# An antibody Fv against lipoate--protein ligase

The starting design is an antibody Fv modelled against the strands, loops and a helix of lipoate--protein ligase from unclassified Candidatus Micrarchaeota.

Target: MRDGRNIYKAQKLIKVKVKYDDRIREIEINGDFFLHPEESIADLERMLVGVETNKEKIRQKVKEFLSSGVEAFGFDAETMSEAIIGAIKVD

Starting design: VH: QVQLVQSGAEVKKPGSSVKVSCKASGGTIIDYAVSWVRQAPGQGLEYLGWIYPEYDKAKYNEKFKGRVTITADKSTSTAYMELSSLRSEDTAVYYCARLDYDDYIDTYTYYWGQGTMVTVSS VL: DVVMTQSPLSLPVTLGQPASISCRSSQSFLGPKSKNSLYWFQQRPGQSPRRLIYKVSDRYSGVPDRFSGSGSGTDFTLKISRVEAEDVGVYYCMQTLQFPLTFGQGTKLEIK

Folding the sequences together gives this model.
């Protein structure tokens, strides 16, 4: 079990804290991006638990979240997945 | 230090409209969400909605169904709240608030305008 | 809408004594980030609202340590350990869990 952190500048700031092995076990996402509903970031955090530590798998899960009727400003599936994978050491 | 400056007090008749302005002194509102809240005399705070000028997006409390319009003018860095079909119960102080994200505490700090008294009387 | 219910609505307090204000939500604050959705504001007479507490229990910079917040689920509390004259005003809890944002009715703190 490893811990990772990243601060990523998409259109807005994204801060990631993650505990992982071959999969995401816990994740916290903060930043000055805007979501409507605002509490929806917790839904994304929950959806990411158990996802493989692979950029494309993470991106697809974020895409699924964004398709759920959530309005997001300041990031997209690409930039959020970059922020998350940047907190994960792959070597 | 950011200060939000709102337009002056207004006295209006029932059925008319009011448009309140909100501008940052020594800064901008373009890159921030701006919320509008009102407070009737002797009563609590009531949320009207928000605008995010950078994204040309606004959202309204359904309670005000079509009576409230929140806009921004990017060229003057000014937010506006317009309330139509005024009634006596719309008498209140109207506040704008700029939402500044503080990445040290991972949440917003609200910077409030001084308030604009709107009185609706016949 | 999420309804925030404060009690008491009027709180007369003797100088130097503790004060306690309750805020109850119609919807439970669940999950690891739900605390991010609960704020307290202070409004002194004739002034705009002023930031006080974020994340249920964390004080904004410049807020005296006699103010403390606590709670979880549906029940939240603001406490003032020793009330001072400058604490007179109305205190509001606010939720950002769901749009529209909603406030408690306010608790008017007065020195008796």

All structures and binding changes here are computed predictions, unconfirmed by measurement. H: and L: mark the heavy and light chains, unprefixed residues are the target's, and numbering is sequential along each chain.

CDR-H2 sets aromatic rings against Phe34 and Phe73, flanked by salt bridges to Lys12 and Glu71. CDR-H3 covers Leu13, Lys15 and Asn30 through Asp32. CDR-L1 reaches Glu45, while CDR-L3 rests on His36 and Glu39. The baseline is the best design so far.

## Mutant 1

Q: In your opinion, do H:K59R, L:L97V and L:L101I push predicted affinity up or down?

A: Down. H:Arg59 still lies against His36 but lacks lysine's hydrogen bond. The shorter L:Val97 leaves Glu39 and only grazes Pro37, while L:Ile101 brushes Glu38 as leucine does. New CDR-H2 contacts apparently fail to compensate.

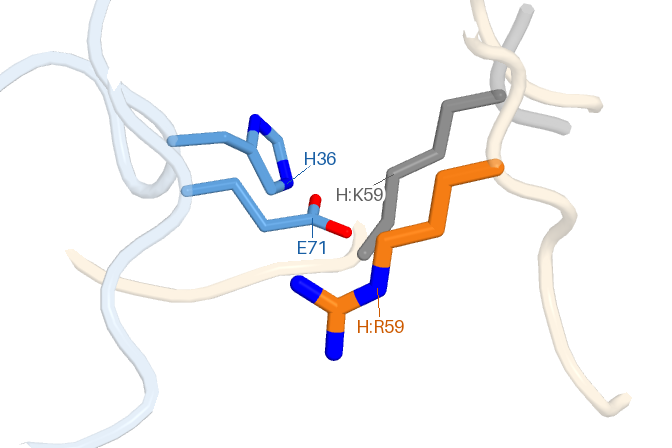
H:K59R beside His36 and Glu71, with the old side chain gray, the new orange and target residues blue. The close-ups each come from a single predicted structure, whose polar contacts are dashed; some don't hold up in repeat predictions, and the text doesn't count them.

## Mutant 2

Q: Can the H:D106G, L:K33R mutant out-bind the baseline?

A: No, it is predicted to fall far short, with no reliable pose. In the baseline, H:Asp106 pairs with Lys15, while L:Lys33 pairs with Glu45 and hydrogen-bonds to Asn30 and the Ile29 backbone. Arginine preserves a charge whereas glycine removes one, making glycine the likelier cause.

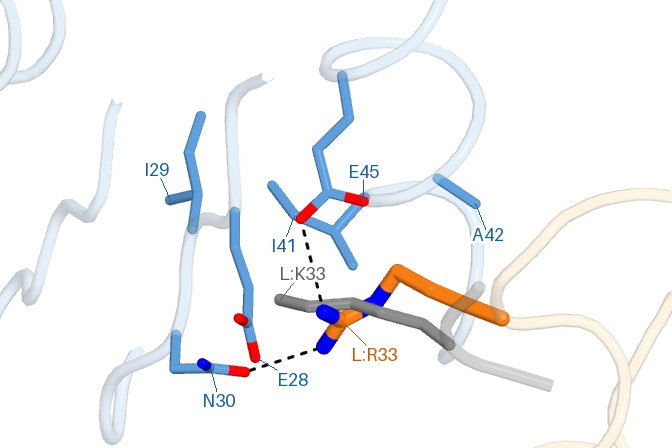
L:K33R with target Glu28, Ile29, Asn30 and Glu45.

## Mutant 3

Q: Does the L:T96D, L:F99Q mutant bind more poorly than the baseline, as my colleague thinks?

A: Yes, predicted binding is far poorer, and its placement is uncertain. L:Phe99's ring against His36 is removed. L:Thr96 skims Glu38 and Glu39, so an aspartate there may be repelled.

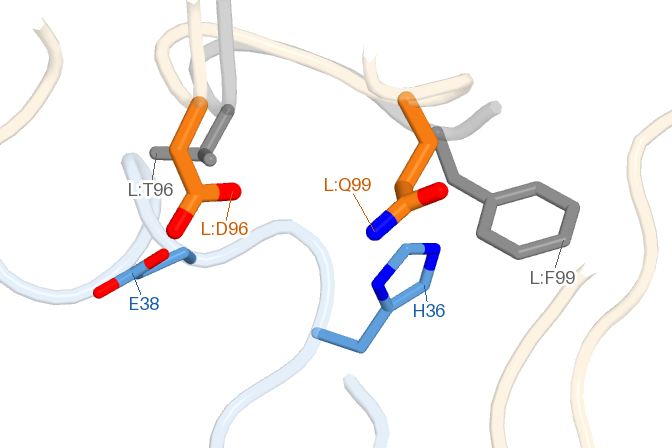
L:F99Q and L:T96D with target His36 and Glu38.

## Mutant 4

Q: How do H:Y52V and H:Y101N change affinity?

A: They are predicted to lower it greatly, leaving no dependable pose. H:Tyr52 lies against Lys12 and Phe34; H:Tyr101 covers Gly31 and Asp32 and hydrogen-bonds to the Gly31 backbone. Smaller side chains probably cannot span these surfaces.

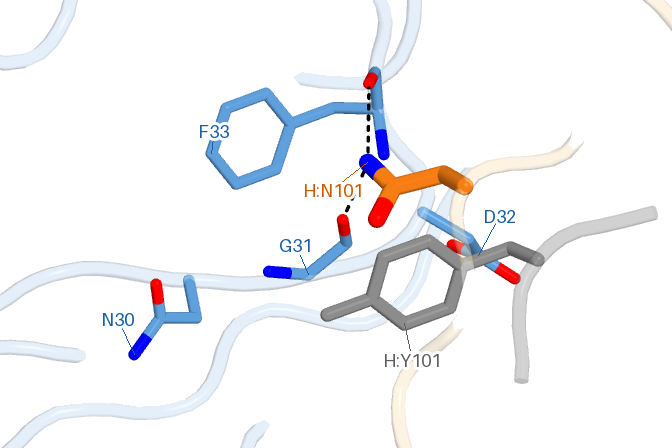
H:Y101N with target Asn30 through Phe33.

## Mutant 5

Q: In your view, do H:A33P and H:D103E make the binder stick better?

A: Yes, predicted binding improves, and both enter the baseline. H:Pro33 meets Phe34, where alanine has no steady contact, plausibly extending the hydrophobic patch. H:Glu103 retains aspartate's Leu13 contact and its backbone hydrogen bond to Lys15. H:Trp50 also gains contact with His36, and H:Tyr55 a hydrogen bond to Gln11. Neither mutation is tested alone.

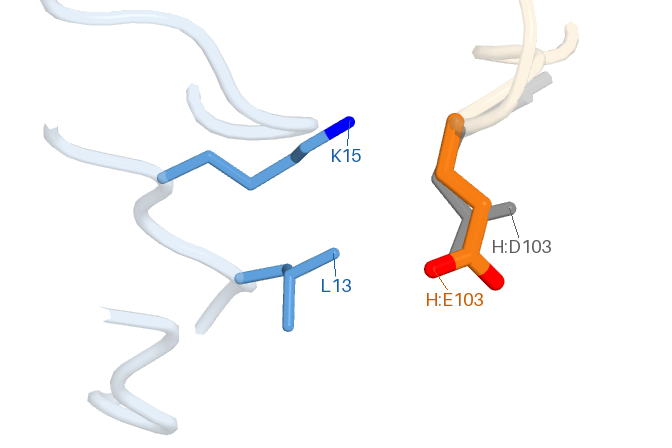
H:D103E with target Leu13 and Lys15.

## Mutant 6

Q: Is the H:D31G, H:Y52F, H:E103D mutant a stronger or weaker binder than the baseline?

A: Much weaker by prediction, with no settled pose. The H:Asp31 backbone hydrogen-bonds to Lys12, and glycine may loosen that loop. H:Tyr52, against Phe34 and Phe73, loses its hydroxyl, while H:Asp103 restores the starting residue. Their effects cannot be separated.

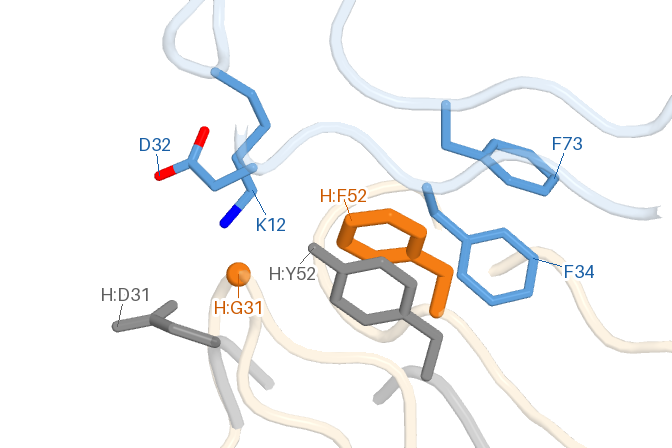
H:Y52F and H:D31G with target Lys12, Asp32, Phe34 and Phe73.

## Mutant 7

Q: Would you expect H:W50L and L:K33Y to push affinity up or down?

A: Sharply down in the model, which finds no convincing pose. H:Trp50 spans Phe34, His36 and Phe73, probably too broad a surface for leucine. Tyrosine cannot reproduce L:Lys33's salt bridge to Glu45.

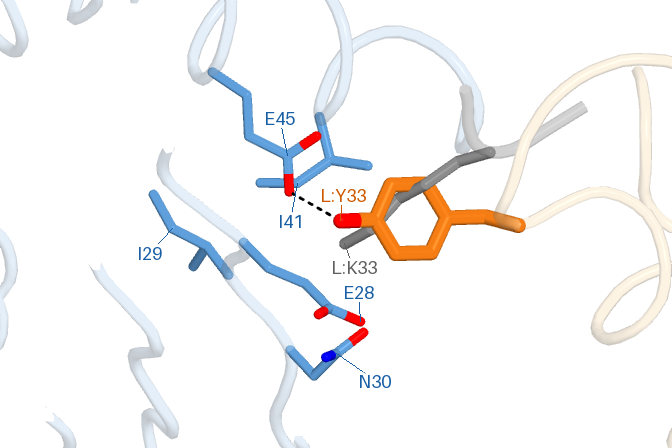
L:K33Y with target Glu28, Ile29, Asn30 and Glu45.

## Mutant 8

Q: Can the H:L99Q, L:N36H, L:F99S mutant out-bind the baseline?

A: Yes, it is predicted to, and all three are kept. H:Gln99 grazes Phe34 and Glu38, and L:His36 grazes Glu28 and Asn30; neither predecessor makes steady contact. L:Ser99 trades ring packing on target His36 for light contact with it, Pro37 and Glu39.

H:Lys59 gains a salt bridge to Glu71 and H:Tyr101 reaches Asn30, though hydrogen bonds to Gly31, His36 and Gly74 disappear. Polar side chains may suit this acidic surface, but no single mutation can be credited.

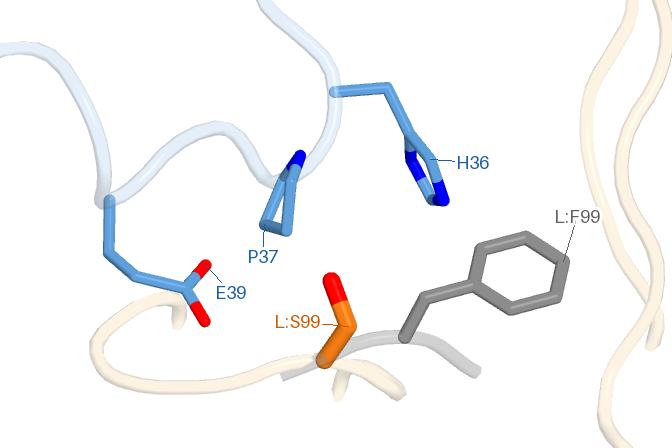
L:F99S with target His36, Pro37 and Glu39.

## Mutant 9

Q: My colleague thinks H:W50V with H:D106Q weakens binding. Is that true or not?

A: True: predicted binding drops steeply, and the pose is unresolved. Valine is probably too small to replace H:Trp50 against Phe34 and His36, and neutral glutamine forfeits H:Asp106's salt bridge to Lys15.

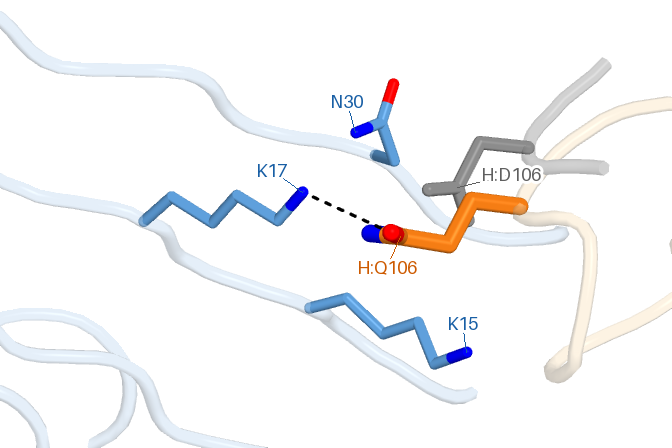
H:D106Q with target Lys15, Lys17 and Asn30.

## Mutant 10

Q: How do H:E54Y, H:Y55H and H:Y101W change affinity?

A: They lower computed affinity greatly, giving no trustworthy pose. H:Glu54's charge pairing with Lys12 is removed. Histidine may cover Gln11, Lys12 and Phe73 less well than H:Tyr55, and tryptophan may crowd H:Tyr101's site along Asn30 through Asp32.

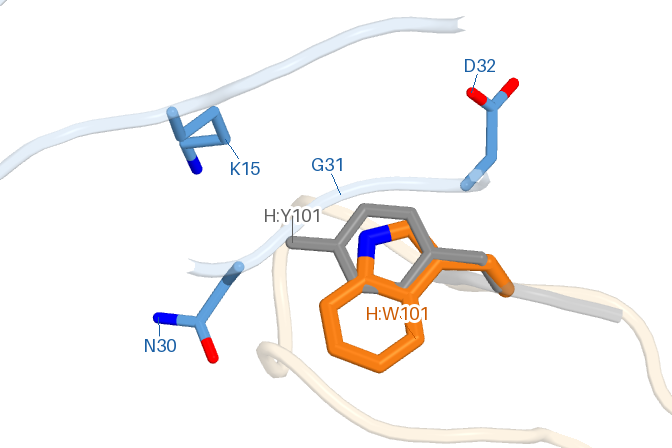
H:Y101W, laid onto the baseline's pose, with target Lys15, Asn30, Gly31 and Asp32.

## Mutant 11

Q: Would you say H:Y52W and H:Y101N make the binder stick better?

A: No, predicted binding is far worse, and docking is uncertain. Tryptophan may be too bulky where H:Tyr52 meets Phe34 and Phe73, and asparagine too small to replace H:Tyr101 over Asn30 through Asp32.

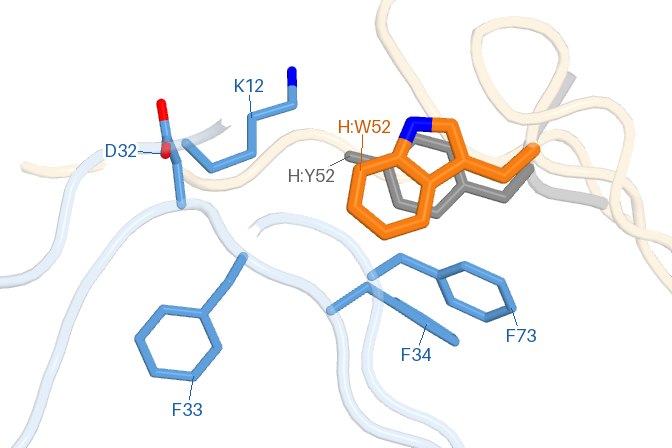
H:Y52W with target Lys12, Phe34 and Phe73.

## Mutant 12

Q: Is the H:P33T, H:Y108F mutant stronger or weaker than the baseline?

A: Much weaker, as modelled. H:Thr33 loses proline's contact with Phe34. H:Tyr108 brushes Gly31 and Phe33, whereas phenylalanine reaches only Gly31. H:Tyr55 also stops packing against Lys12, and H:Lys59 against His36, suggesting that small changes unsettle neighbouring loops.

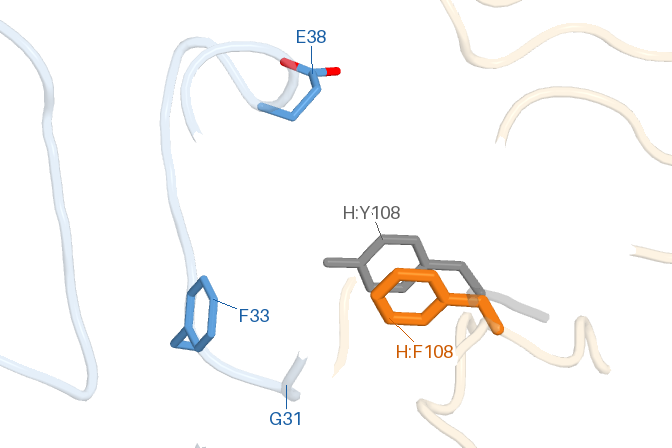
H:Y108F with target Gly31, Phe33 and Glu38.

## Mutant 13

Q: Do you think H:K57Y, H:E103Y and H:D106H push affinity up or down?

A: Far down by prediction, without a credible pose. The charges pairing H:Lys57 with Glu71 and H:Asp106 with Lys15 are removed, which probably matters. Tyrosine may also fit poorly where H:Glu103 meets Leu13.

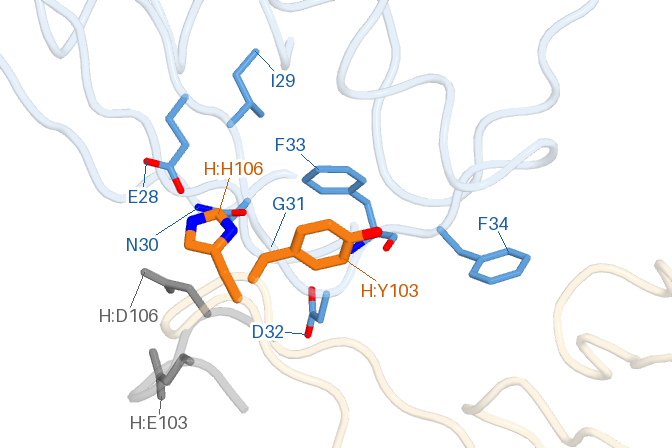
H:E103Y and H:D106H, laid onto the baseline's pose, with target Glu28 through Phe34.

## Mutant 14

Q: Can the H:Y32H, L:K33R mutant out-bind the baseline?

A: Yes, by prediction, and it becomes the baseline. L:Arg33 preserves lysine's bonds to Ile29, Asn30 and Glu45, and its packing shifts from Glu28 to Ile41 and Ala42 on the helix. This tolerance points toward H:D106G as the problem in mutant 2.

Neither H:Tyr32 nor H:His32 makes steady target contact, so any effect there is presumably indirect. Hydrogen bonds appear from H:Tyr52 and the H:Asp31 backbone to Lys12, and from H:Tyr108 to the Gly31 backbone, while H:Tyr55 loses packing against Gln11. Either mutation could be responsible.

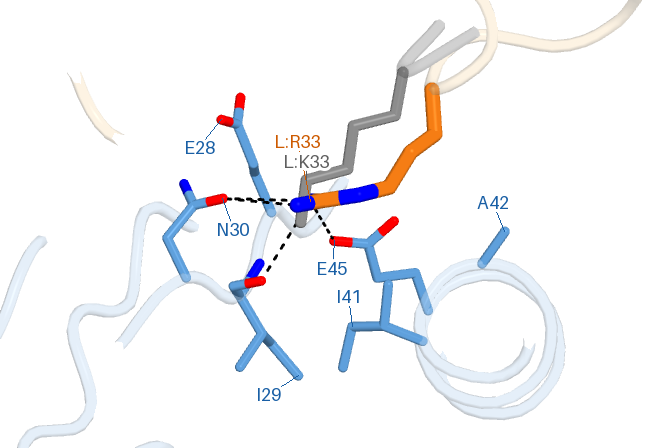
L:K33R with target Ile29, Asn30, Ile41, Ala42 and Glu45.

## Mutant 15

Q: My colleague expects H:Y52L with H:Y55L to weaken binding. Do you agree or disagree?

A: The prediction agrees, by a wide margin. H:Leu52 retains only Phe34 and H:Leu55 only Phe73, losing the tyrosines' hydrogen bonds to Lys12 and Gln11. H:Asp31, H:Pro33 and H:Trp50 also lose contacts, although H:Glu54 gains Phe73. Hydrophobicity alone seems insufficient.

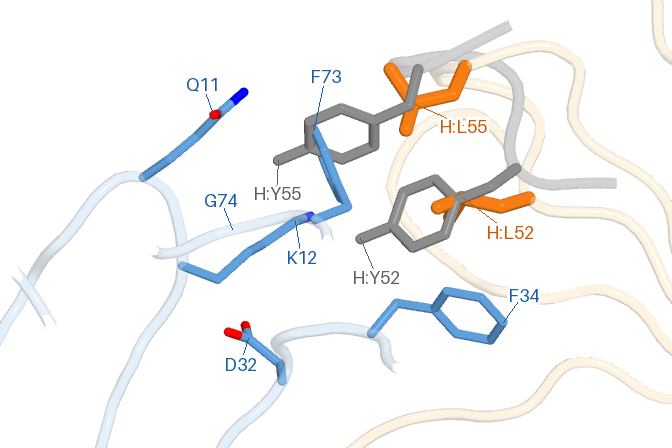
H:Y55L and H:Y52L with target Gln11, Lys12, Phe34 and Phe73.

## Mutant 16

Q: How do H:Y55L and H:Q99I change affinity?

A: They are expected to lower it greatly. H:Leu55 again holds Phe73 but releases Gln11 and Lys12. H:Ile99 lacks glutamine's light contacts with Phe34 and Glu38, and H:Asp31 loses its bond to Lys12. The recurring losses suggest that this target loop matters.

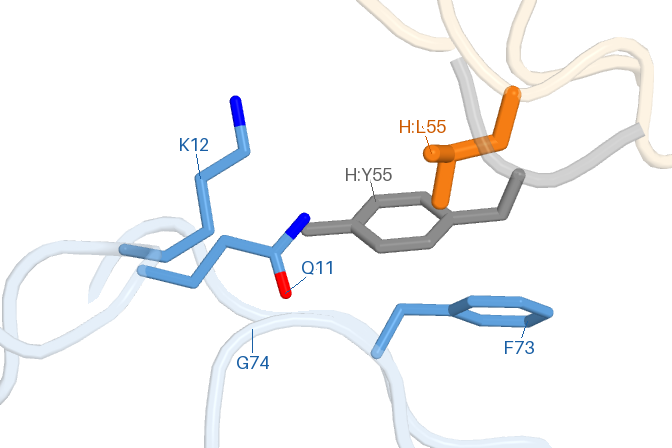
H:Y55L with target Gln11, Lys12, Phe73 and Gly74.

## What this target wants

Mutant 14 is the best design, predicted to bind far better than the start, with moderate confidence in its interface. It carries H:Y32H, H:A33P, H:L99Q, H:D103E, L:K33R, L:N36H and L:F99S.

Final design: VH: QVQLVQSGAEVKKPGSSVKVSCKASGGTIIDHPVSWVRQAPGQGLEYLGWIYPEYDKAKYNEKFKGRVTITADKSTSTAYMELSSLRSEDTAVYYCARQDYDEYIDTYTYYWGQGTMVTVSS VL: DVVMTQSPLSLPVTLGQPASISCRSSQSFLGPRSKHSLYWFQQRPGQSPRRLIYKVSDRYSGVPDRFSGSGSGTDFTLKISRVEAEDVGVYYCMQTLQSPLTFGQGTKLEIK

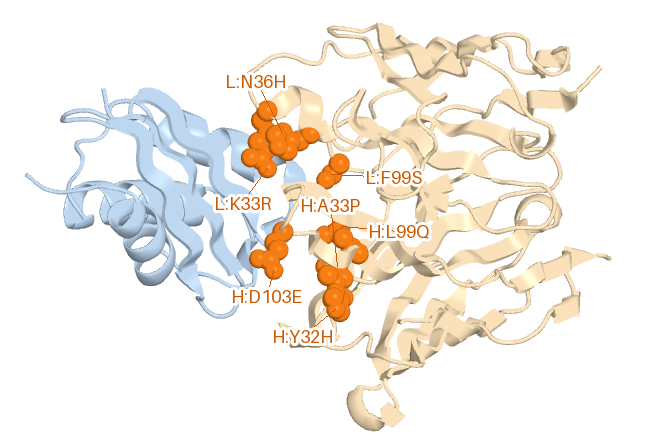
The final complex, with the target pale blue, the binder pale orange and side chains that differ from the start as orange spheres.

Because mutations come in groups, preferences at individual positions are inferred. The predictions favor H:Trp50, H:Tyr52, H:Tyr55 and H:Pro33 around Phe34 and Phe73, with the tyrosines also hydrogen-bonding to Lys12 and Gln11. H:Tyr101 and H:Tyr108 hold the stretch around Gly31, and H:Glu103 lies against Leu13.

Around these, they favor complementary charges: H:Glu54 for Lys12, H:Asp106 for Lys15 and Lys17 (despite nearby Glu28), H:Lys57 and H:Lys59 for Glu71, and L:Arg33 for Glu45. Polar L:His36 and L:Ser99 hydrogen-bond to Glu28 and Glu39 in the final model.

The predictions disfavor resizing the central aromatics, stripping tyrosine hydroxyls, neutralizing salt bridges, putting glycine at contact positions, and adding an acid beside Glu38 and Glu39.